# Fitting an antibody to a charged streptococcal protein surface

How does an antibody grip a surface where opposite charges sit beside oily side chains? The target, a Streptococcus protein containing a rolling circle replication initiation protein N-terminal domain, poses this problem. Its helices present Glu24, Lys25, Lys95 and Glu99, while its loops offer Cys16, Leu17, Ile28 and Trp61's large ring. A binder must bury nonpolar surface without stranding charges.

Target sequence: MDNSVMLDYLAVTIKCLAPDDVIEKILILPKDKFVLNEWGINKYQRHYAFSEIKVNFNKDWESKMGVFIELRGQGCRQYEEYMKSNVNNWVTLMKRISECHSNFTRLDIANDIFDDSLSVPLIYSYCKKQKDTMRGAVERLEKLINNKN

Starting antibody Fv: VH: EVQLQESGPSLVKPSQTLSLTCSVTGDSINNEQISWIRKFPGNKLEYMGYINPEGRISYHPSLKSRISITRDTSKNQYYLQLNSVTTEDTATYYCASWLETVWGAGTTVTVSS VL: DIVLTQSPATLSVTPGDSVSLSCRASQSVNQALHWYQQKSHESPRLLIKYADRLASGIPSRFSGSGSGTDFTLSINSVETEDFGMYFCQQENITPETFGGGTKLEIK

Backbone model:
């Protein structure tokens, strides 16, 4: 299976699913690998942590803040190791996110992708379904698509 | 164009085990999250449970003691077993993909002596 | 279990009419509520996901609204292919549950 796209950063808020469901249904990760910490970052009260993968939320996650997924560089590398089981890839993750109410705050695509891939147009199409905070990511994806053509 | 097709017996006697198969074909998607849903006479729908792409399972609590959902990843097939059936288990049984939001055609199972 | 109450049970309309179907949850399901259409002898078809997101391939005459406990499916200018059953489903609290359905029929 050709998984030619790599991300260097993903930050997104999921507004329609409980934290356990974000882990199980969006990330497709085993909930029992996560440890609950009663402290968080950036106005969040708590998070589930699985090494570099963090799922942030408040006790009242149903509020406007939702459930925040942040994958920094090492988090993206960790998540990609789980993708190698052929169950999951960046394209299908973005599709799952686009199917729910979500807001992206950051999406960085690795500049050193050597393989020409149809994944970028698909990720672009899923990102365009979002109405908020996606402008920067959409512009970067459009640039990548246009430069290859 | 993911396609789902349920198969199994159309008639099962009370106290026996109902066994159904969901075959998934089409795109190269393997290890789907597959749900089992049934529709009773009178148009009531019941979500029975699911198996996710990693093999983790969730069952409706009312069925937990007699339901089993499994899969064979090499065949891209998903299985439902329901033990100790009664006439109240008469329904049309569907499998459905969570990600693709596609339902199979359904298979009607009657539980009758 | 979360109970979803759909009303009316039956709605008789003429093609071209605009209609609204109601789904009320016994407790908050946030926006984790989906709408399905099922015609006679067919499998259900997803119309609306997460309260108000139109599913791929669904005509724009369908729309959804609501959050919490009160949800509405609207059909602007009903067409002859729209007659059938409509179900809501919640995915917020396990076990996932369905409403009892609304039958949309020709007057």
């Amino acid at each position: 299976m050709d998984n030619s796209v790599m991300l260097d950063y993903l930050a997104v808020t999921i507004k329609c699913l409980a934290p356990d469901d974000v882990i199980e249904k969006i990330l497709i990760l085993p909930k029992d690998k996560f440890v609950l910490n009663e402290w968080g970052i950036n106005k969040y009260q708590r998070h589930y942590a699985f090494s570099e993968i963090k799922v942030n939320f408040n006790k009242d996650w149903e509020s406007k803040m939702g459930v925040f997924i942040e994958l920094r560089g090492q988090g993206c590398r960790q998540y990609e190791e789980y993708m190698k089981s052929n169950v999951n890839n960046w394209v299908t993750l973005m599709k799952r996110i686009s199917e729910c109410h979500s807001n992206f705050t950051r999406l960085d695509i690795a500049n050193d992708i050597f393989d020409d891939s149809l994944s970028v147009p698909l990720i672009y199409s899923y990102c365009k379904k979002q109405k908020d905070t996606m402008r920067g990511a959409v512009e970067r994806l459009e640039k990548l698509i246009n430069n290859k053509n | 164009e993911v396609q789902l097709q349920e198969s199994g017996p159309s008639l099962v006697k009370p106290s026996q085990t109902l066994s159904l198969t969901c075959s998934v074909t089409g795109d190269s998607i393997n290890n789907e999250q597959i749900s089992w849903i049934r529709k009773f006479p009178g148009n009531k729908l019941e979500y029975m449970g699911y198996i996710n792409p990693e093999g983790r399972i969730s069952y409706h609590p009312s069925l937990k003691s007699r339901i089993s959902i499994t899969r064979d990843t090499s065949k891209n097939q998903y299985y439902l077993q329901l033990n100790s059936v009664t006439t109240e288990d008469t329904a049309t049984y569907y499998c459905a993909s969570w990600l693709e939001t596609v339902w199979g055609a359904g298979t009607t199972v009657t539980v009758s002596s | 279990d979360i109970v979803l109450t759909q009303s009316p049970a039956t709605l008789s309309v003429t093609p071209g009419d605009s209609v609204s179907l109601s789904c009320r949850a016994s407790q908050s399901v946030n926006q984790a509520l989906h709408w399905y259409q099922q015609k006679s002898h067919e499998s259900p078809r997803l119309l609306i996901k997460y309260a108000d997101r139109l599913a791929s391939g669904i005509p724009s005459r369908f729309s959804g609204s609501g959050s919490g406990t009160d949800f509405t499916l609207s059909i602007n200018s009903v067409e002859t292919e729209d007659f059938g059953m409509y179900f809501c489903q919640q995915e917020n609290i396990t076990p996932e549950t369905f409403g009892g359905g609304t039958k949309l029929e020709i007057k």

All structures and effects on binding here are a model's predictions, not measurements. Antibody residues are marked HC (heavy chain) or LC (light chain), and unmarked residues are the target's. Numbering is sequential along each chain.

## HC N31T and LC Y50F

Between the starting design and this variant, the better predicted binder is the variant.

In CDR-L2, LC Phe50 rests against Cys16, Leu17, Glu99 and Cys100 as the tyrosine did, and keeps the backbone hydrogen bond to His101. The hydroxyl thus seems dispensable. HC Thr31, like the asparagine, only grazes Asn86 and Val87, while LC Asn92 gains contact with Trp61. Neither change can be credited alone, and both carry forward.

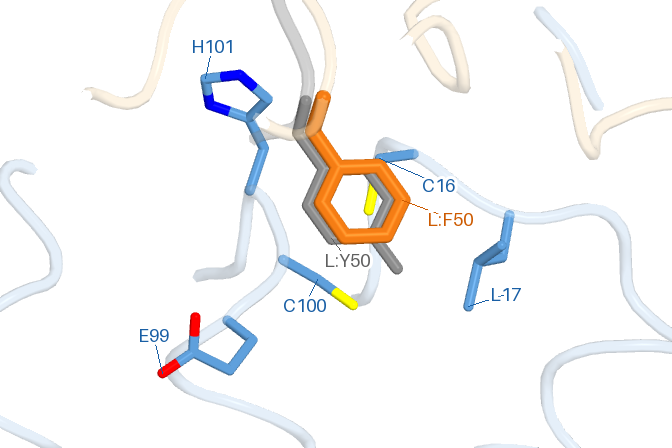
LC Y50F beside Cys16, Leu17 and His101, with the old side chain gray, the new one orange and target residues blue. Only one of the repeated predictions is pictured each time, with dashes for its possible hydrogen bonds; a bond that most other predictions lack is treated as absent in the text.

## HC L99R, LC Q31L and LC F50M

With these changes, predicted affinity falls sharply.

The model cannot place this variant reliably, so only the old contacts offer clues. HC Leu99 lies against Lys95 and Arg96, where another positive charge could be repelled. LC Gln31 contacts His101, and methionine lacks the flat face of LC Phe50. Any of these could be responsible.

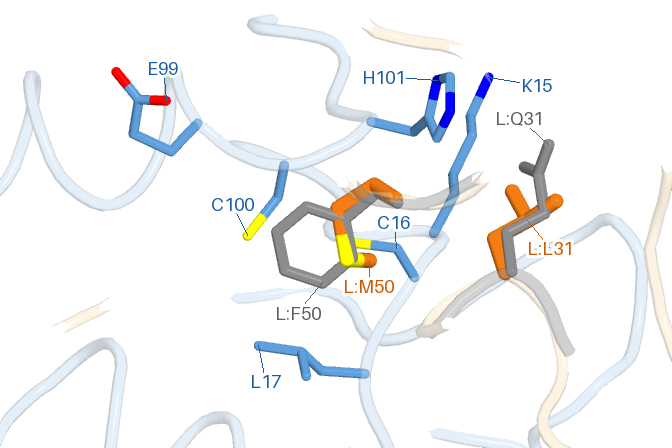
LC F50M and LC Q31L near Cys16, Leu17 and His101, laid onto the earlier design's pose.

## HC L99W, LC N30W and LC Q31L

Predicted affinity after these changes stands far below that of the best design so far.

No dependable complex emerges. In CDR-L1, LC Asn30 hydrogen-bonds to the Lys15 backbone and touches Glu62, a close polar fit that tryptophan may be too large to copy. The leucine and glutamine contacts are also disturbed again.

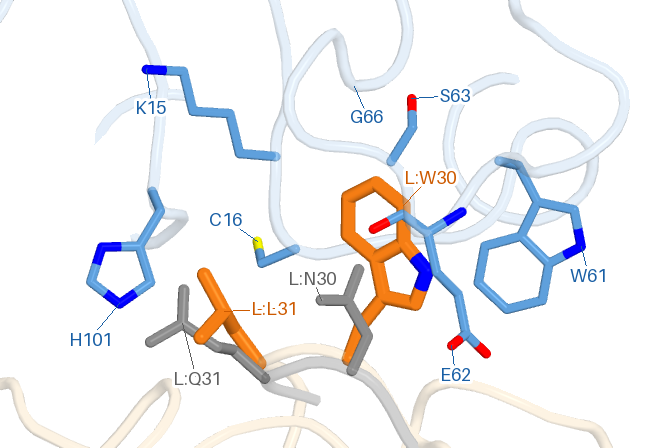
LC N30W and LC Q31L near Lys15, Glu62 and His101, laid onto the earlier design's pose.

## HC S28G, HC R56I and LC E91D

Of the best design so far and this variant, the former is predicted to bind much better.

The variant's placement is uncertain. HC Ser28 has no consistent partner, but the other changes threaten salt bridges. Isoleucine cannot replace the charge that HC Arg56 offers Glu24, and aspartate, one carbon shorter than LC Glu91, may fall short of Lys25.

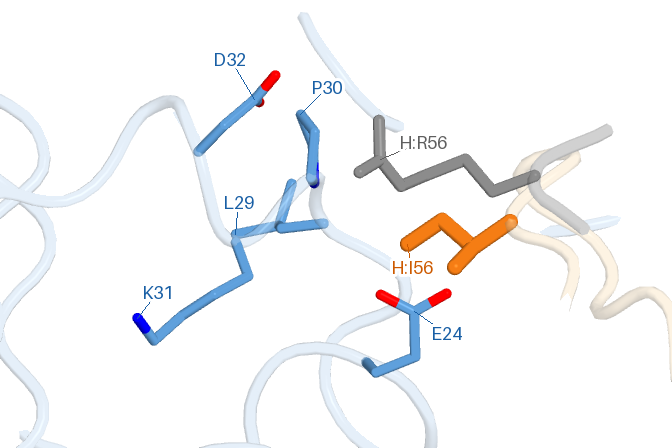
HC R56I near Glu24 and Pro30, laid onto the earlier design's pose.

## HC N52L, HC L99Y and LC E91D

With this combination, expected affinity drops steeply.

Again there is no trustworthy geometry. Leucine cannot make the side-chain hydrogen bond from HC Asn52 to Glu24, tyrosine adds bulk beside Lys95 and Arg96, and the acid facing Lys25 is shortened. Their separate costs are unknown.

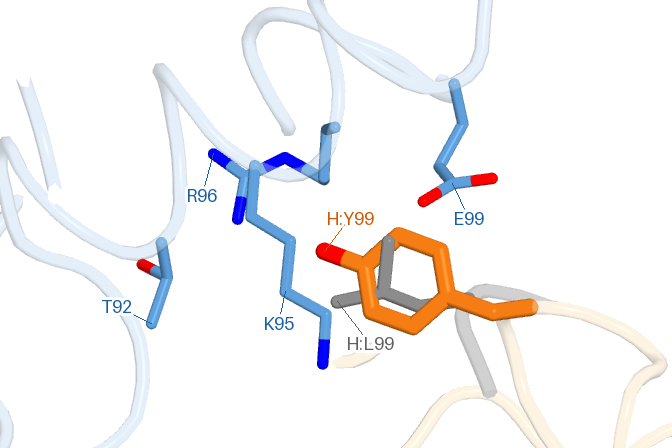
HC L99Y near Lys95 and Arg96, laid onto the earlier design's pose.

## LC S28M and LC F50R

Computed affinity after this pair lies well below that of the best design so far.

The model settles on no clear binding mode. Methionine removes the hydroxyl of LC Ser28, which hydrogen-bonds to Glu62. Arginine at LC position 50 might pair with Glu99, but it also brings charge against Cys16, Leu17 and Cys100, a plausible penalty.

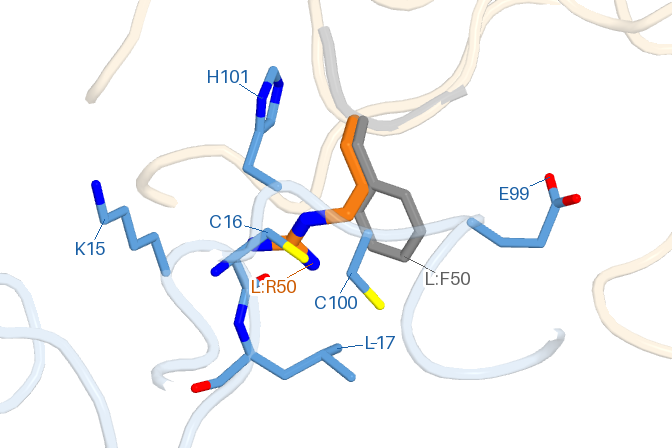
LC F50R near Cys16, Leu17, Glu99 and Cys100, laid onto the earlier design's pose.

## HC L99S

Of the two, the best design so far and the HC L99S variant, the former is by far the better predicted binder.

This change alone leaves the complex unresolved. Lysine and arginine have hydrocarbon stems beneath their charged tips, and this CDR-H3 leucine probably covers those of Lys95 and Arg96. Serine is small and polar. Since larger replacements also fared badly, albeit alongside other changes, shape may matter as much as size.

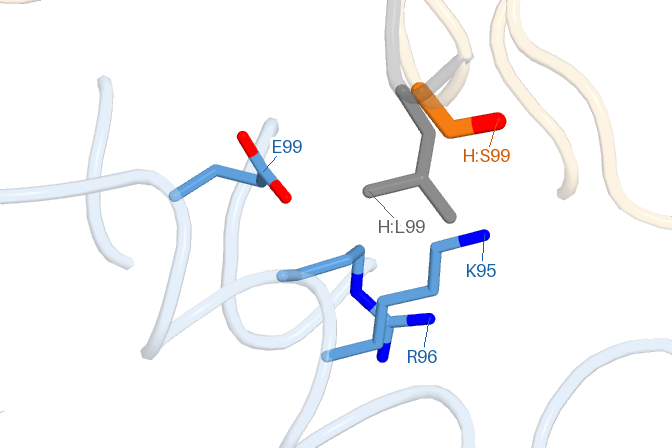
HC L99S near Lys95 and Arg96, laid onto the earlier design's pose.

## LC N92R

With LC N92R, predicted affinity rises greatly.

The CDR-L3 asparagine only leaned on Trp61. Arginine keeps that contact and adds a hydrogen bond to the Trp61 backbone, suggesting that its length and donor-rich tip suit this loop. Elsewhere, HC Gln33 meets Lys25, HC Arg56 shifts its packing from Pro30 to Glu24, and LC Asn30 leaves Glu62. The change carries forward.

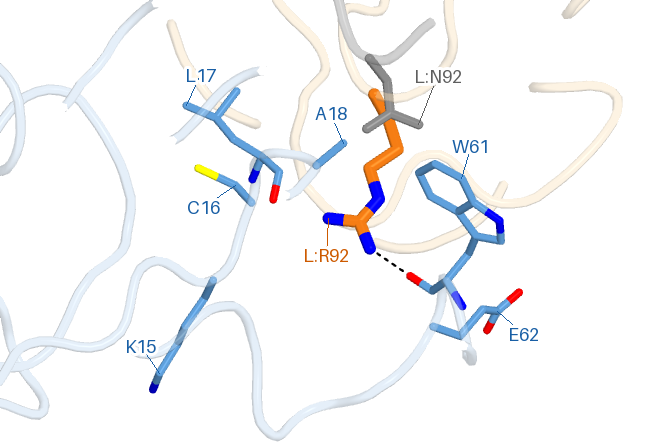
LC N92R beside Cys16, Trp61 and Glu62.

## LC Q31A and LC E96Y

Affinity after these changes is predicted to sit far below that of the best design so far.

Alanine gives up the His101 contact of LC Gln31, while LC Tyr96 turns a salt bridge with Lys25 into a hydrogen bond. HC Gln33 and HC Trp98 also leave Lys25, and HC Tyr50 loses its bond to Glu24. A new salt bridge from LC Arg92 to Glu62 apparently cannot compensate. This variant alone cannot separate the two changes.

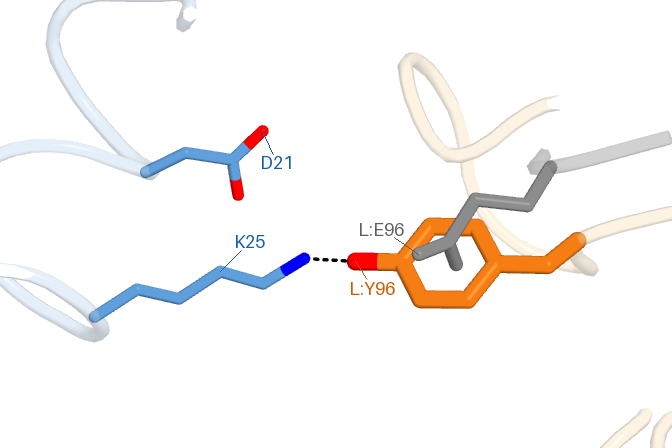
LC E96Y beside Asp21 and Lys25.

## LC D52Y

Against the LC D52Y variant, the best design so far is the much stronger predicted binder.

Tyrosine retains the aspartate's hydrogen bond to His101 and adds packing there, so local contacts do not explain the loss. The bulky ring may nudge the whole antibody: LC Arg92 loses its Trp61 backbone bond, and heavy-chain contacts shift from Glu24 and Lys25 toward Pro30, Val87 and Thr92.

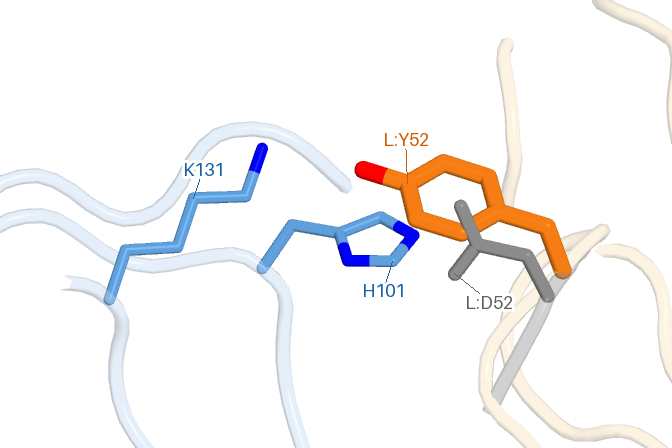
LC D52Y beside His101 and Lys131.

## HC Q33L

With HC Q33L, predicted affinity stays about where it was.

Leucine in CDR-H1 lies against Lys25 as glutamine did, so the amide seems unnecessary. Contacts gained at Leu17 and Glu99 may offset those lost at Val87 and the Trp61 backbone. Evidently that backbone bond is not indispensable. The change is not kept here.

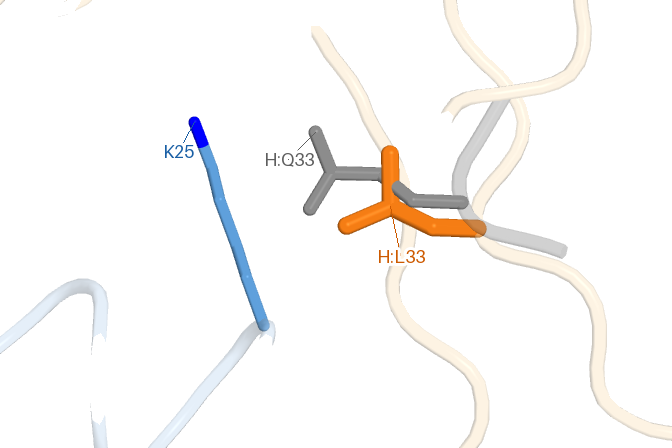
HC Q33L beside Lys25.

## HC R56L, LC R53K and LC R92S

Modelled affinity after these changes stands far beneath that of the best design so far.

The variant has no convincing placement. It removes arginines that bond to Glu24 (HC Arg56), the Ser98 backbone (LC Arg53) and the Trp61 backbone (LC Arg92). Even lysine, which keeps the charge, lacks arginine's flat, multi-donor tip. The blame cannot be divided.

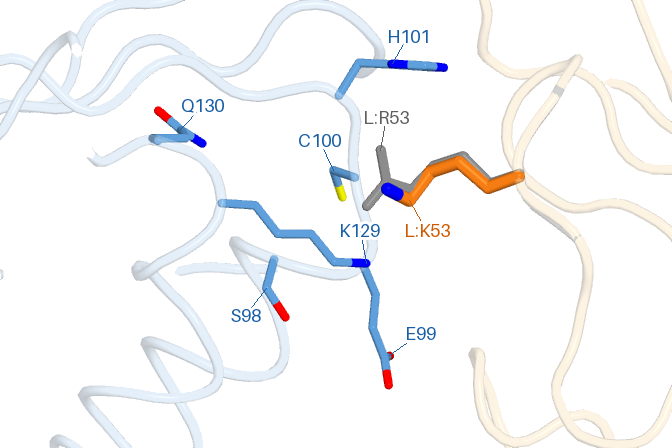
LC R53K near Ser98, His101 and Gln130.

## HC P53R

Of the best design so far and the HC P53R variant, the former is expected to bind far more tightly.

Proline sits against Ile28. Arginine instead reaches Val87 and hydrogen-bonds to Ser85, while HC Glu32 takes up Ile28. HC Asn30 and HC Thr31 lose Val87, and HC Gln33 loses Lys25. The compact, rigid proline probably helps CDR-H2 and its neighbors seat properly.

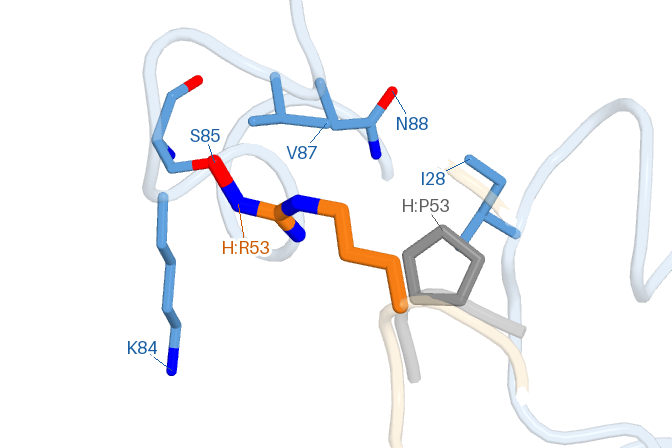
HC P53R near Ile28, Ser85 and Val87.

## HC N30T, HC Q33L and LC E96Y

With these changes, predicted affinity rises.

LC Tyr96 replaces the Lys25 salt bridge with hydrogen bonds to both Asp21 and Lys25, and packs on Lys25, as does HC Leu33. HC Thr30 gives up Val87 and merely brushes Asn86. HC Asn52 takes over from HC Tyr50 in bonding to Glu24, and HC Arg56 regains Pro30.

LC E96Y fared badly alongside LC Q31A, when it did not reach Asp21. Either the alanine caused that loss or the tyrosine needs suitable neighbors. All three changes carry forward, with shared credit.

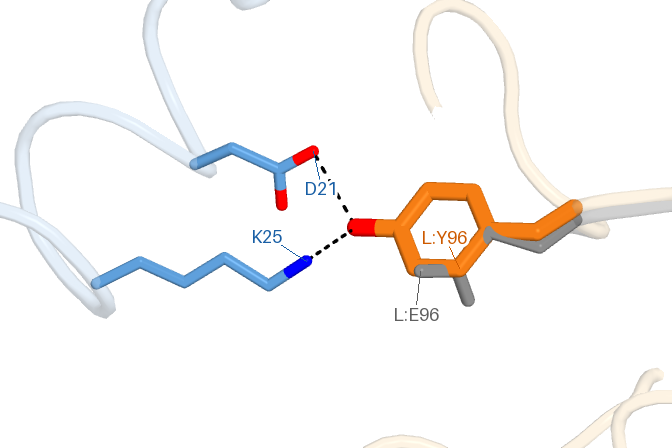
LC E96Y beside Asp21 and Lys25.

## HC T31N, LC F50Y and LC R92K

Predicted affinity after this combination stands well below that of the best design so far.

LC Arg92 by now packs on Cys16 and Trp61 and bonds to both backbones. Lysine keeps only the Trp61 packing and forms a salt bridge with Glu62, so positive charge alone seems insufficient. LC Tyr50 loses Leu17, while HC position 31 remains marginal. The HC Asn52 bond to Glu24 and the HC Trp98 contact with Ile26 also disappear.

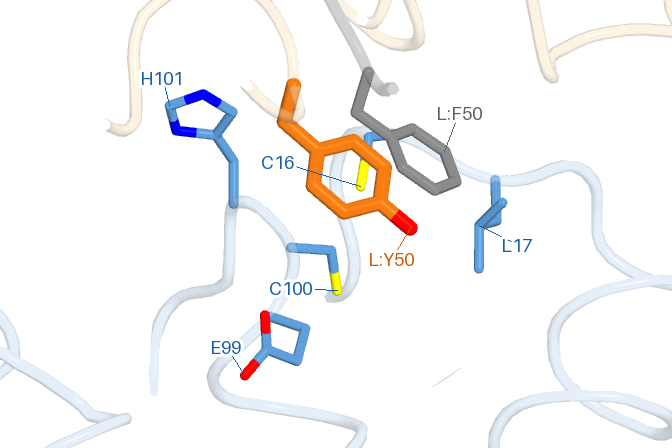
LC F50Y beside Cys16, Leu17 and His101.

## HC E54L, LC F50Y and LC R92Y

Between this variant and the best design so far, the latter is much the better predicted binder.

HC Leu54 extends the glutamate's Ile28 contact to Leu29 and Pro30, but HC Arg56 loses Pro30. LC Tyr92 still touches Trp61 and bonds to Glu62, yet makes neither backbone bond. LC Tyr50 again misses Leu17, and the same Glu24 and Ile26 contacts vanish. These losses could mask any benefit from leucine.

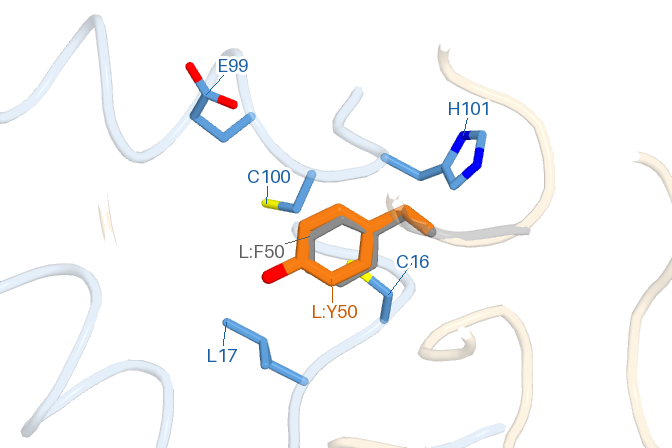
LC F50Y near Leu17, Glu99 and Cys100.

## HC Y50V and LC F50Y

With this pair, predicted affinity falls.

Valine lacks the reach of HC Tyr50 and leaves Lys25. LC Tyr50 loses Leu17 and the backbone bond to His101, though it packs on that histidine, and HC Trp98 again loses Ile26. Every return to tyrosine forfeits Leu17, but the starting tyrosine did touch it, so any preference for phenylalanine probably depends on context.

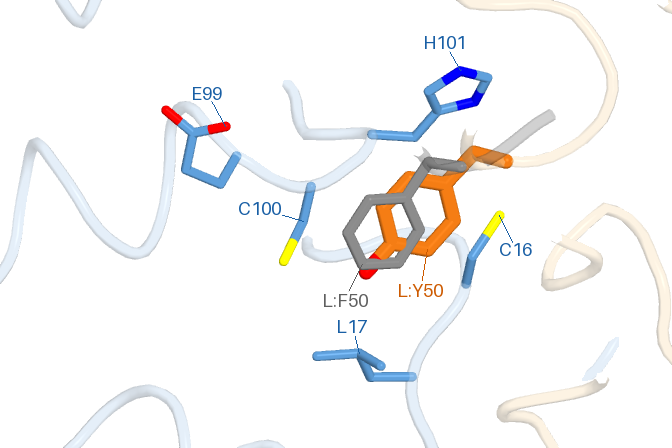
LC F50Y beside Leu17, Cys100 and His101.

## The resulting design

The best design overall carries HC N30T, N31T and Q33L with LC Y50F, N92R and E96Y. It is predicted to bind far better than the start, through a confidently modelled interface.

Final sequences: VH: EVQLQESGPSLVKPSQTLSLTCSVTGDSITTELISWIRKFPGNKLEYMGYINPEGRISYHPSLKSRISITRDTSKNQYYLQLNSVTTEDTATYYCASWLETVWGAGTTVTVSS VL: DIVLTQSPATLSVTPGDSVSLSCRASQSVNQALHWYQQKSHESPRLLIKFADRLASGIPSRFSGSGSGTDFTLSINSVETEDFGMYFCQQERITPYTFGGGTKLEIK

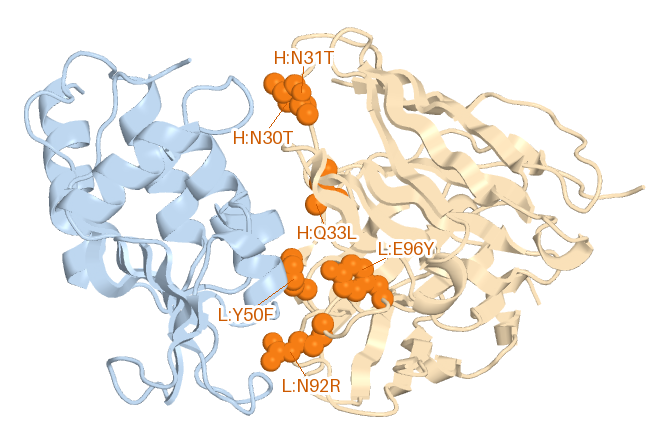
The whole final complex, with the target pale blue, the binder pale orange and side chains that differ from the start as orange spheres.

## What this target wants

The clearest evidence comes from single changes. The predictions favor arginine at LC 92 against Trp61, leucine at HC 99 across Lys95 and Arg96, proline at HC 53 beside Ile28, and a compact aspartate at LC 52 for His101.

Combined changes suggest a nonpolar ring at LC 50 over Cys16 and Leu17, with LC Gln31 retained beside His101. Glu24 appears to want hydrogen-bond donors and positive charge, supplied by HC Asn52 and HC Arg56. Lys25 suits an acid at LC 91 and packing from HC Tyr50, HC Leu33 and, with the right neighbors, LC Tyr96. The untested salt bridges from HC Glu100 to Lys95 and LC Lys49 to Glu99 appear in both the starting and final designs.

The predictions argue against a small polar residue at HC 99, bulk at LC 52 or HC 53, and trading the backbone bonds of LC Arg92 for a bond to Glu62. A new contact is worth having only if the rest of the interface stays seated.